# Tuning a minibinder against phosphinothricin acetyltransferase

Our target is bacterial phosphinothricin acetyltransferase: MHIRPVHISDAQAICDIYNHYVINTAISFEQHPVTAEDMARRITEISSQYPWLVAETDTGVVGYAYATGWRGRPAYRHTVESTIYLRADTLRGGIGKPLYTALLDELRARQFHAVVGCIALPNPASVAFHERCGFRKVAHFSEVGRKFEQWLDAGFWEVRL

Our starting binder has 80 residues: VIAPSGKLTKKQKKRQRKGALRYMRFRAKSAGLSLSDETIEEIRREARRILAANDDAAVAFAALSRFERRLKRRLRRAAQ

A model of the two together, with the target as the first chain:
């Protein structure tokens, strides 16, 4: 496994990972699949300001993780929101912790102060994963999302760098 | 952050079967193609077989992902 910065040519592979969850699960609140063109735009915009890493094996891109600004007002500029997705056939392959740790190390090197992850609830596996990576639960919002005609909660986990 | 766990419910399996076809149609359309009736039936048959054989989410998702990768290679070749 090799962890590296994203390339724009990764857009389709990243789409294929993300869109699996968009279509088949409630863990992304996105309703419609994202095109490779839209993903390339997201990669360009985000990676210009924040780290975006991919995990790569001989089967291609198996996961990605990135940060974005958490909130718009300038006082929040030292805090980022983190995102991680793994290709569905690699969920038990030990890919997640090394990838997320690399993202956190890069954020620390760039002198960010705090990282916030948002988790659609319930998701015990994602909760346990974040907590193994040093995050702690800081918020729970009830019924703030809606997908598959169901109301969905969102929780927030934080780690200080 | 993503790690599906546990066993798929009957409703989740139905969603996954429909989702496999929906995504492959989306992928084909993005490449300027449409799926043949033979390919559509192949997707339905294989998704049903995989989900009938596997209750564990991680195992089922892995098998579906491997099948979908073969189809994506076929679409890429067809678009050339």
């Amino acid at each position: 496994m090799h962890i590296r910065p994203v390339h724009i040519s990764d857009a389709q592979a990243i789409c294929d990972i993300y869109n699996h969850y968009v279509i088949n699960t409630a863990i992304s609140f996105e309703q419609h699949p994202v095109t490779a063109e839209d993903m390339a735009r997201r990669i360009t915009e985000i990676s210009s300001q924040y780290p975006w890493l991919v995990a790569e094996t001989d089967t291609g891109v198996v996961g990605y993780a990135y940060a974005t600004g958490w909130r718009g007002r300038p006082a929040y500029r030292h805090t980022v929101e983190s995102t991680i997705y793994l290709r569905a056939d690699t969920l038990r392959g030990g890919i997640g912790k090394p990838l997320y740790t690399a993202l956190l190390d890069e954020l620390r090197a760039r002198q960010f102060h705090a990282v916030v992850g948002c988790i659609a609830l319930p998701n015990p596996a994602s909760v346990a994963f974040h907590e193994r990576c040093g995050f702690r639960k800081v918020a729970h919002f009830s019924e703030v999302g809606r997908k598959f005609e169901q109301w969905l909660d969102a929780g927030f986990w934080e780690v200080r760098l | 952050v993503i790690a599906p766990s546990g066993k798929l419910t009957k409703k989740q399996k139905k969603r996954q079967r429909k989702g496999a076809l929906r995504y492959m149609r989306f992928r084909a359309k993005s490449a300027g193609l449409s799926l043949s009736d033979e390919t559509i039936e192949e997707i339905r048959r294989e998704a049903r077989r995989i989900l009938a054989a596997n209750d564990d989410a991680a195992v089922a998702f892995a098998a579906l992902s491997r099948f979908e990768r073969r189809l994506k290679r076929r679409l890429r070749r067809a678009a050339q």

The binder's first helix lies against target Asp16, Asn19, Ile23 and the Pro33–Thr35 loop. Its third helix faces target His20 and a charged loop carrying Arg87, Asp89 and Arg92.

Every structure and binding outcome here is computed, not measured. Each design mutates the current lead, initially the starting binder. Residues belong to the binder unless identified as the target's.

## 1. V1H+I2Y+Y23M

Val1 and Ile2 graze target Ser126, while Tyr23 hydrogen-bonds to target Asp16. Do these mutations weaken or strengthen association?

They greatly weaken it in the prediction, and no reliable pose emerges. Methionine cannot replace tyrosine's hydroxyl, which may contribute.

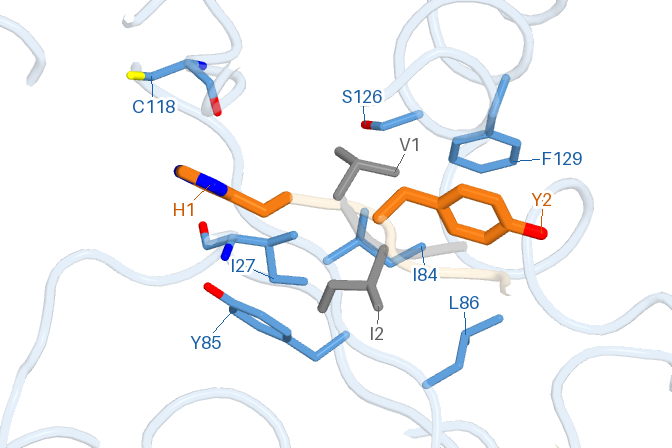
V1H and I2Y near target Ile27, Ile84 and Ser126, with old side chains gray, new ones orange and target residues blue. These views use one predicted model apiece and draw its polar contacts as dashes; the text follows the consensus of the predictions, so the two can differ.

## 2. R15K+A62F+S65E

Arg15 rests on target Phe148, and Ala62 and Ser65 on target Asp89. True or false: these mutations boost affinity?

False; predicted affinity falls sharply. The binder's placement is uncertain, though a bulky ring and a long acid may fit poorly beside that aspartate.

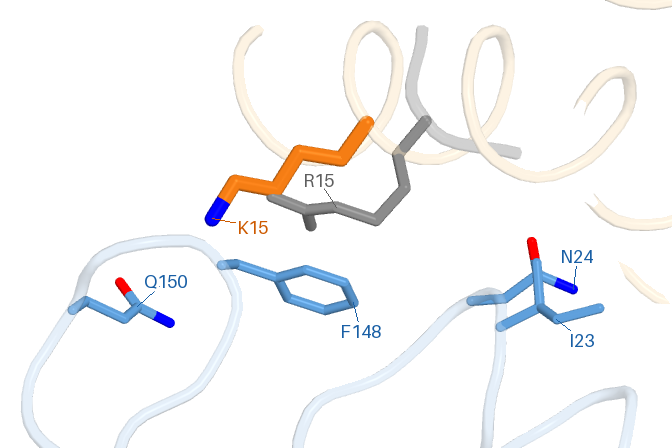
R15K near target Phe148 and Gln150.

## 3. Q16E+D56N+A62L

Gln16 meets target Asn24, Asp56 forms a salt bridge with target Arg92, and Ala62 touches target Asp89. Gain, loss or no change?

A predicted loss, without a dependable pose. Neutral asparagine cannot keep the salt bridge, which is one possible cause.

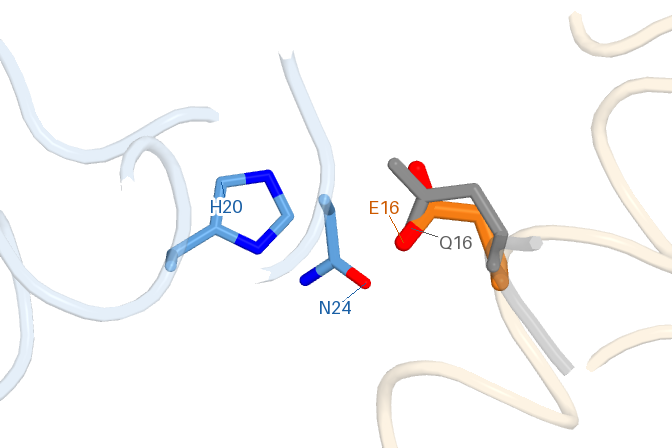
Q16E near target His20 and Asn24.

## 4. S30Q+A58E

Ser30 makes no lasting contact, and Ala58 lies against target Arg92. Does this variant outperform the current lead?

Yes, it is predicted to bind better, and both mutations carry forward. Gln30 reaches target Thr35, while Glu58 forms a salt bridge with target Arg92. Longer reach and complementary charge may both help.

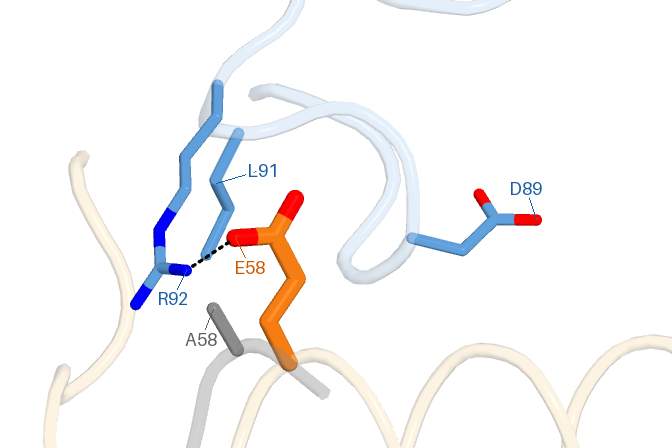
A58E near target Leu91 and Arg92.

## 5. S65D+E68H+K72M

On the third helix, Ser65 hydrogen-bonds to target Asp89, Glu68 has no regular partner, and Lys72 pairs with target Asp16. Is association weakened or strengthened?

Modelled association is greatly strengthened, and this becomes the current lead. Asp65 settles against target His20 and Ala88, His68 grazes that same histidine, and Met72 leaves the interface. Tyr23 also gains contact with target His20. Better seating there may outweigh the lost salt bridge and the like charge of target Asp89, but no single mutation can be credited.

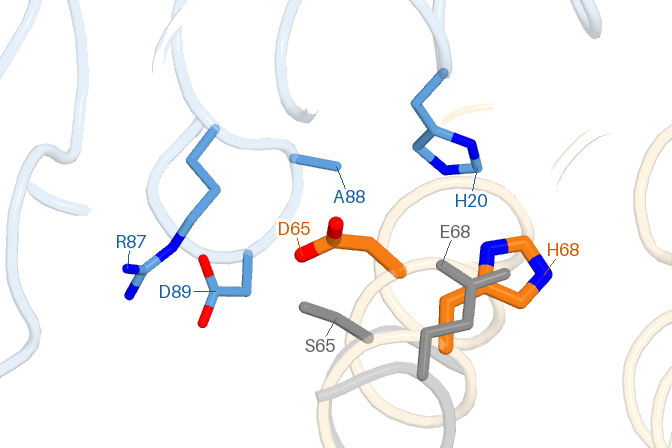
S65D and E68H near target His20, Ala88 and Asp89.

## 6. V1E+Y23V+E58Q

Val1 touches target Ile27 and Tyr85; Tyr23 covers target Asn19, His20 and Ile23; Glu58 pairs with target Arg92. True or false: affinity rises?

False; computed affinity drops steeply. Glu1 adds contacts, but Val23 keeps only target Ile23, and Gln58 trades the salt bridge for a hydrogen bond. Those losses probably dominate.

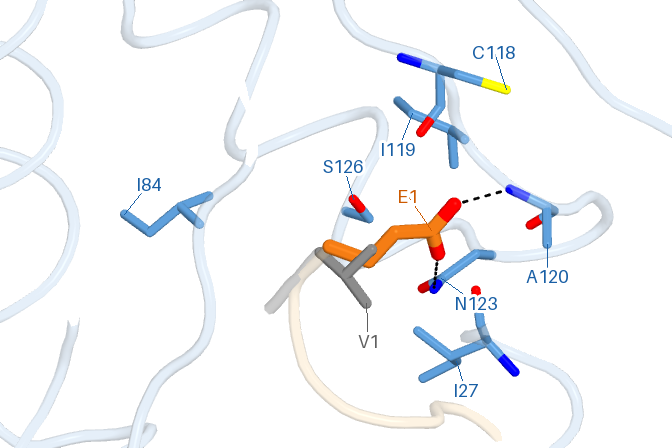
V1E near target Ile27, Ile119 and Ala120.

## 7. Y23R+F26Y+R69W

Tyr23 hydrogen-bonds to the backbone of target Asp16, Phe26 covers target Pro33 through Thr35, and Arg69 pairs with target Asp89. Gain, loss or no change?

A large predicted loss, with no trustworthy pose. Removing both a central ring and a salt bridge may be too costly.

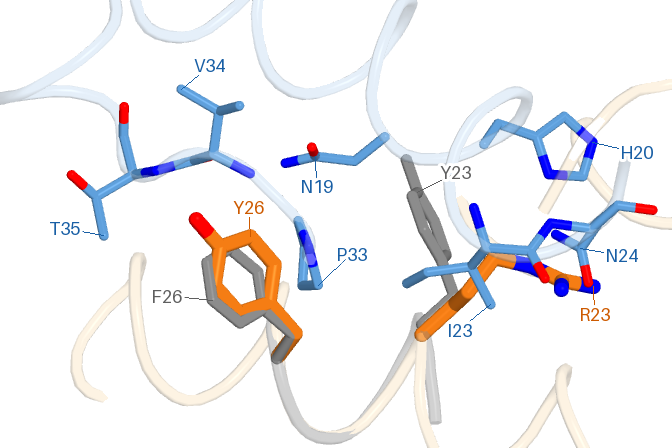
Y23R and F26Y, laid onto the earlier design's pose, near target Ile23 and Pro33.

## 8. Q16R+F26Y+Q30I

Gln16 brushes target Asn24, Phe26 lies along the target's Pro33 loop, and Gln30 hydrogen-bonds to the backbone of target Ala36. Does this variant outperform the current lead?

No, it is predicted to bind far worse, and its contacts are unresolved. Isoleucine's side chain cannot make that hydrogen bond, which may matter.

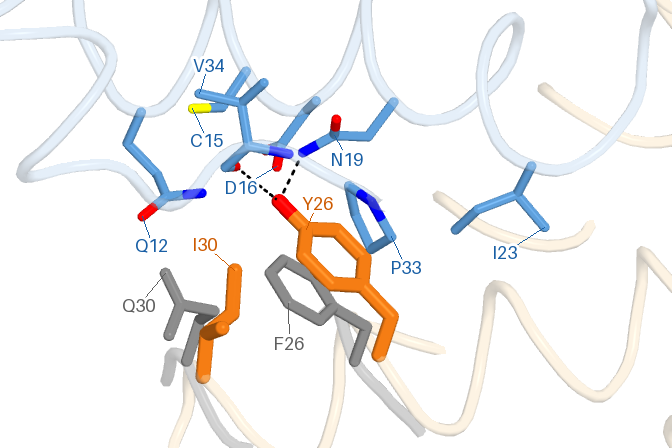
F26Y and Q30I, shown with target Asp16, Pro33 and Val34.

## 9. R15F+G19N

Arg15 leans on target Phe148, and Gly19 skims target Ile23 and Asn24. Do these mutations weaken or strengthen association?

They weaken predicted association severely, leaving no convincing pose. Perhaps position 19 has little room for a side chain.

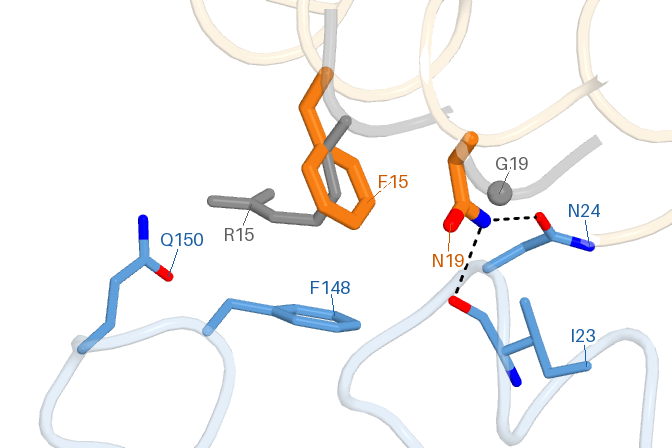
R15F and G19N near target Ile23, Asn24 and Phe148.

## 10. G19A+D65E

Gly19 sits beside target Ile23 and Asn24, and Asp65 against target His20 and Ala88. True or false: an extra carbon at each position boosts affinity?

False; expected affinity is much lower. Ala19 keeps the same faint contacts, but Glu65 leaves target His20 for the target's Arg87–Asp89 stretch. Side-chain length appears to matter even when charge is preserved.

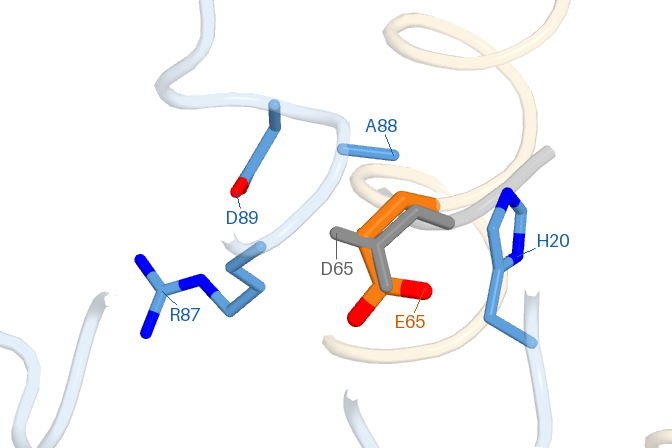
D65E near target His20, Arg87 and Asp89.

## 11. P4E+E58R+R66H

Pro4 rests on target Ile27, Glu58 pairs with target Arg92, and Arg66 grazes target Asp89. Gain, loss or no change?

A large computed loss. Glu4 scarcely reaches target Ile27, and His66 loses contact. Arg58 still touches target Leu91 and Arg92, but likely brings repulsion in place of the salt bridge.

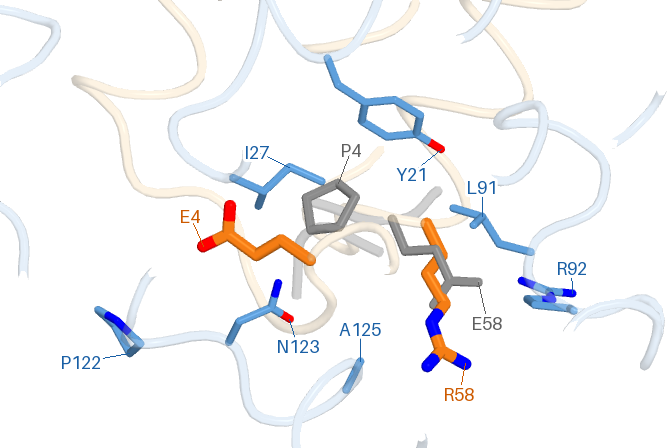
P4E and E58R near target Ile27, Leu91 and Arg92.

## 12. V1S+S5W+R15S

Val1 contacts target Ile27 and Tyr85, Ser5 skims target Asn123 through Ala125, and Arg15 meets target Phe148. Does this variant outperform the current lead?

No, its predicted binding is far poorer, and it cannot be placed reliably. The serines may offer too little packing surface, or tryptophan may crowd the target's loop.

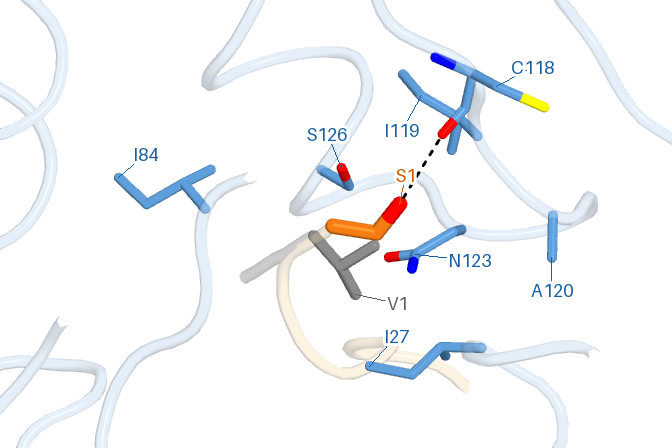
V1S near target Ile27 and Ile84.

## 13. Q16E+E58Q

Gln16 lightly touches target Asn24, while Glu58 contacts target Leu91 and Arg92. Is association weakened or strengthened?

It is greatly weakened in the prediction, with no settled pose. Losing the charge that pairs with target Arg92 is a plausible cause, although the new acid at position 16 could also hurt.

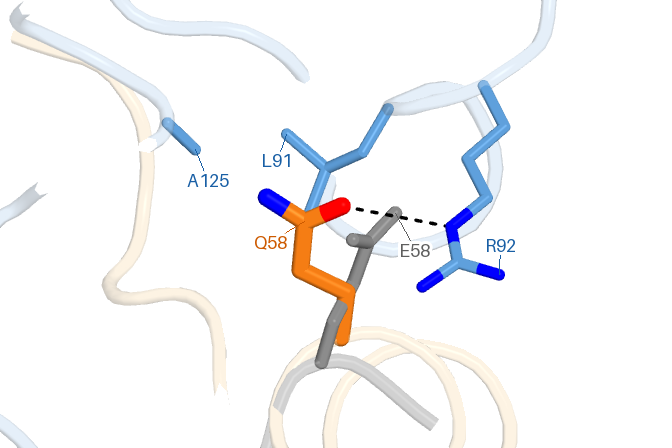
E58Q near target Leu91 and Arg92.

## 14. I2F+D65K

Ile2 nestles against target Leu86 and Phe129, and Asp65 against target His20 and Ala88. True or false: these mutations raise affinity?

False; modelled affinity plunges, and the binder shifts. Phe2 now meets target Ser126, suggesting that its ring fits the old site poorly. Lys65 brings positive charge near target Arg87, probably adding repulsion.

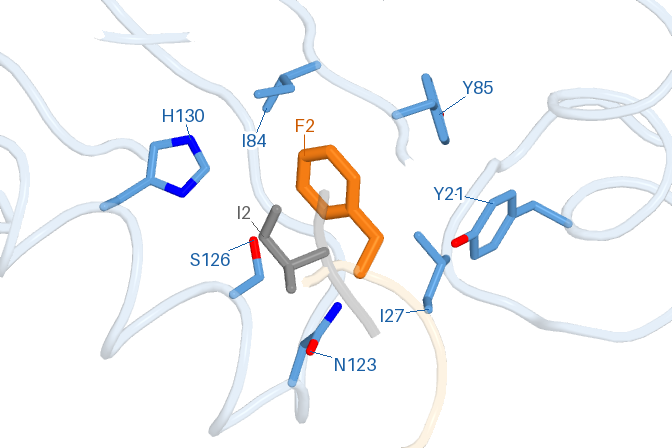
I2F near target Tyr21 and Ser126.

## 15. R15L+Q30Y+L64I

Arg15 contacts target Phe148, Gln30 holds target Thr35 and Ala36, and Leu64 brushes target His20. Gain, loss or no change?

A heavy predicted loss. Without a credible pose the cause stays open, though tyrosine may be unable to reproduce glutamine's hydrogen bond to the target backbone.

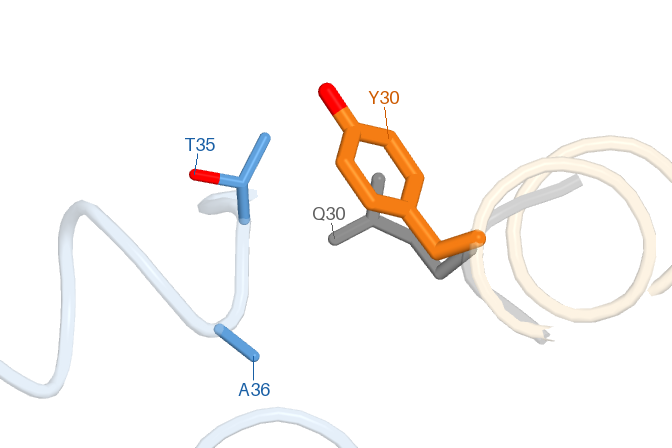
Q30Y, laid onto the earlier design's pose, near target Thr35 and Ala36.

## 16. A20G+R22Y

Ala20 grazes target Asn24, and Arg22 lies against target Ile23. Does this variant outperform the current lead?

No, it is expected to bind much worse. Tyr22 adds contact with target Pro33, but Phe26 loses target Val34, and Arg27 loses packing against target Asp16. The new ring may displace its neighbours, while glycine may loosen the helix.

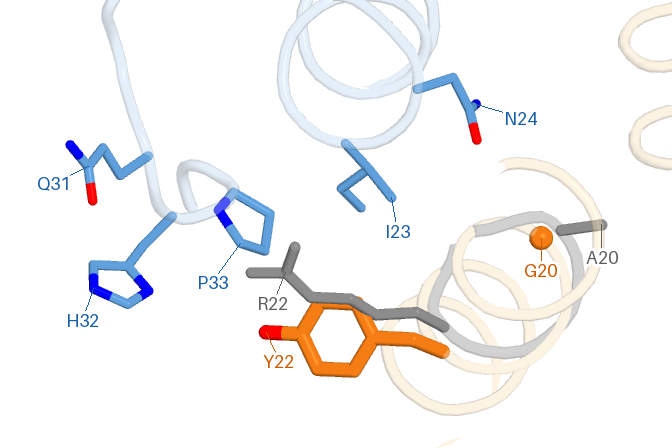
A20G and R22Y near target Ile23, Asn24 and Pro33.

## 17. I2L+Q16M+M24Q

Ile2 touches target Leu86 and Phe129, and its backbone hydrogen-bonds to target Tyr21. Gln16 skims target Asn24, and Met24 has no consistent target partner. Do these mutations weaken or strengthen association?

They strengthen predicted association, and all three join the current lead. Leu2 keeps both hydrophobic partners without the hydrogen bond, while Met16 and Gln24 add no contacts. The interface does not explain this gain.

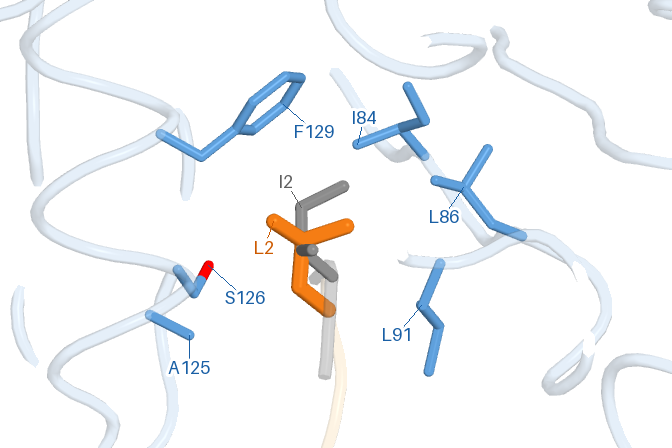
I2L near target Leu86 and Phe129.

## 18. R15E+R27K

Arg15 rests on target Phe148, and Arg27 forms a salt bridge with target Asp16. True or false: these mutations boost affinity?

False; predicted affinity falls a long way. Glu15 retains contact, though an acid probably suits the aromatic ring less well. Lys27 loses the salt bridge, perhaps for lack of arginine's reach.

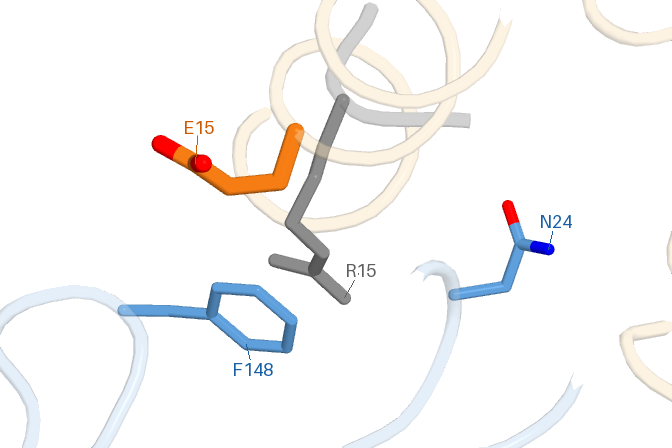
R15E near target Asn24 and Phe148.

## What does this target want from a binder?

The best design is design 17, predicted to bind far better than the start. It carries I2L+Q16M+M24Q+S30Q+A58E+S65D+E68H+K72M.

Its sequence is: VLAPSGKLTKKQKKRMRKGALRYQRFRAKQAGLSLSDETIEEIRREARRILAANDDAEVAFAALDRFHRRLMRRLRRAAQ

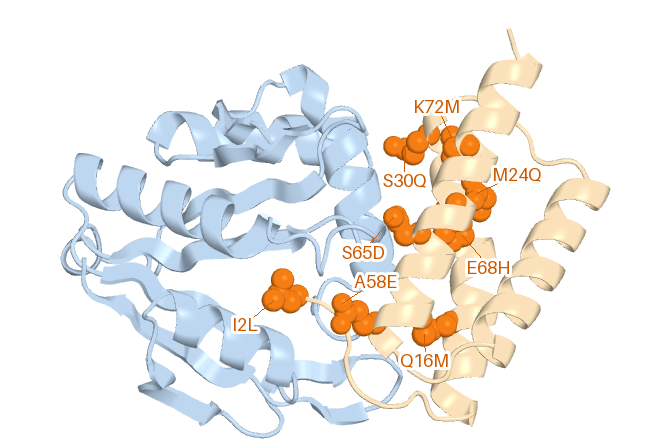
The final complex, with the target pale blue, the binder pale orange and side chains that differ from the start as orange spheres.

Because the mutations come in groups, each positional preference is an inference. At the binder's N-terminus, the predictions favor aliphatic residues: Val1 and Pro4 against target Ile27, and Leu2 against target Leu86 and Phe129.

Along the first helix, they favor two rings, Tyr23 over target His20 and Ile23, and Phe26 on the target's Pro33 loop. Long polar side chains flank them: Arg15 on target Phe148, Arg27 paired with target Asp16, and Gln30 bonded to the backbone of target Ala36.

On the third helix, they favor an acid at position 58 facing target Arg92 and a short aspartate at 65 beside target His20. Phe61 also lies against that histidine but is untested, and Arg69 pairs with target Asp89.

The predictions disfavor designs that replace Tyr23 or Arg15, neutralize or reverse Glu58, lengthen residue 65, enlarge Gly19 or put an aromatic ring at position 2.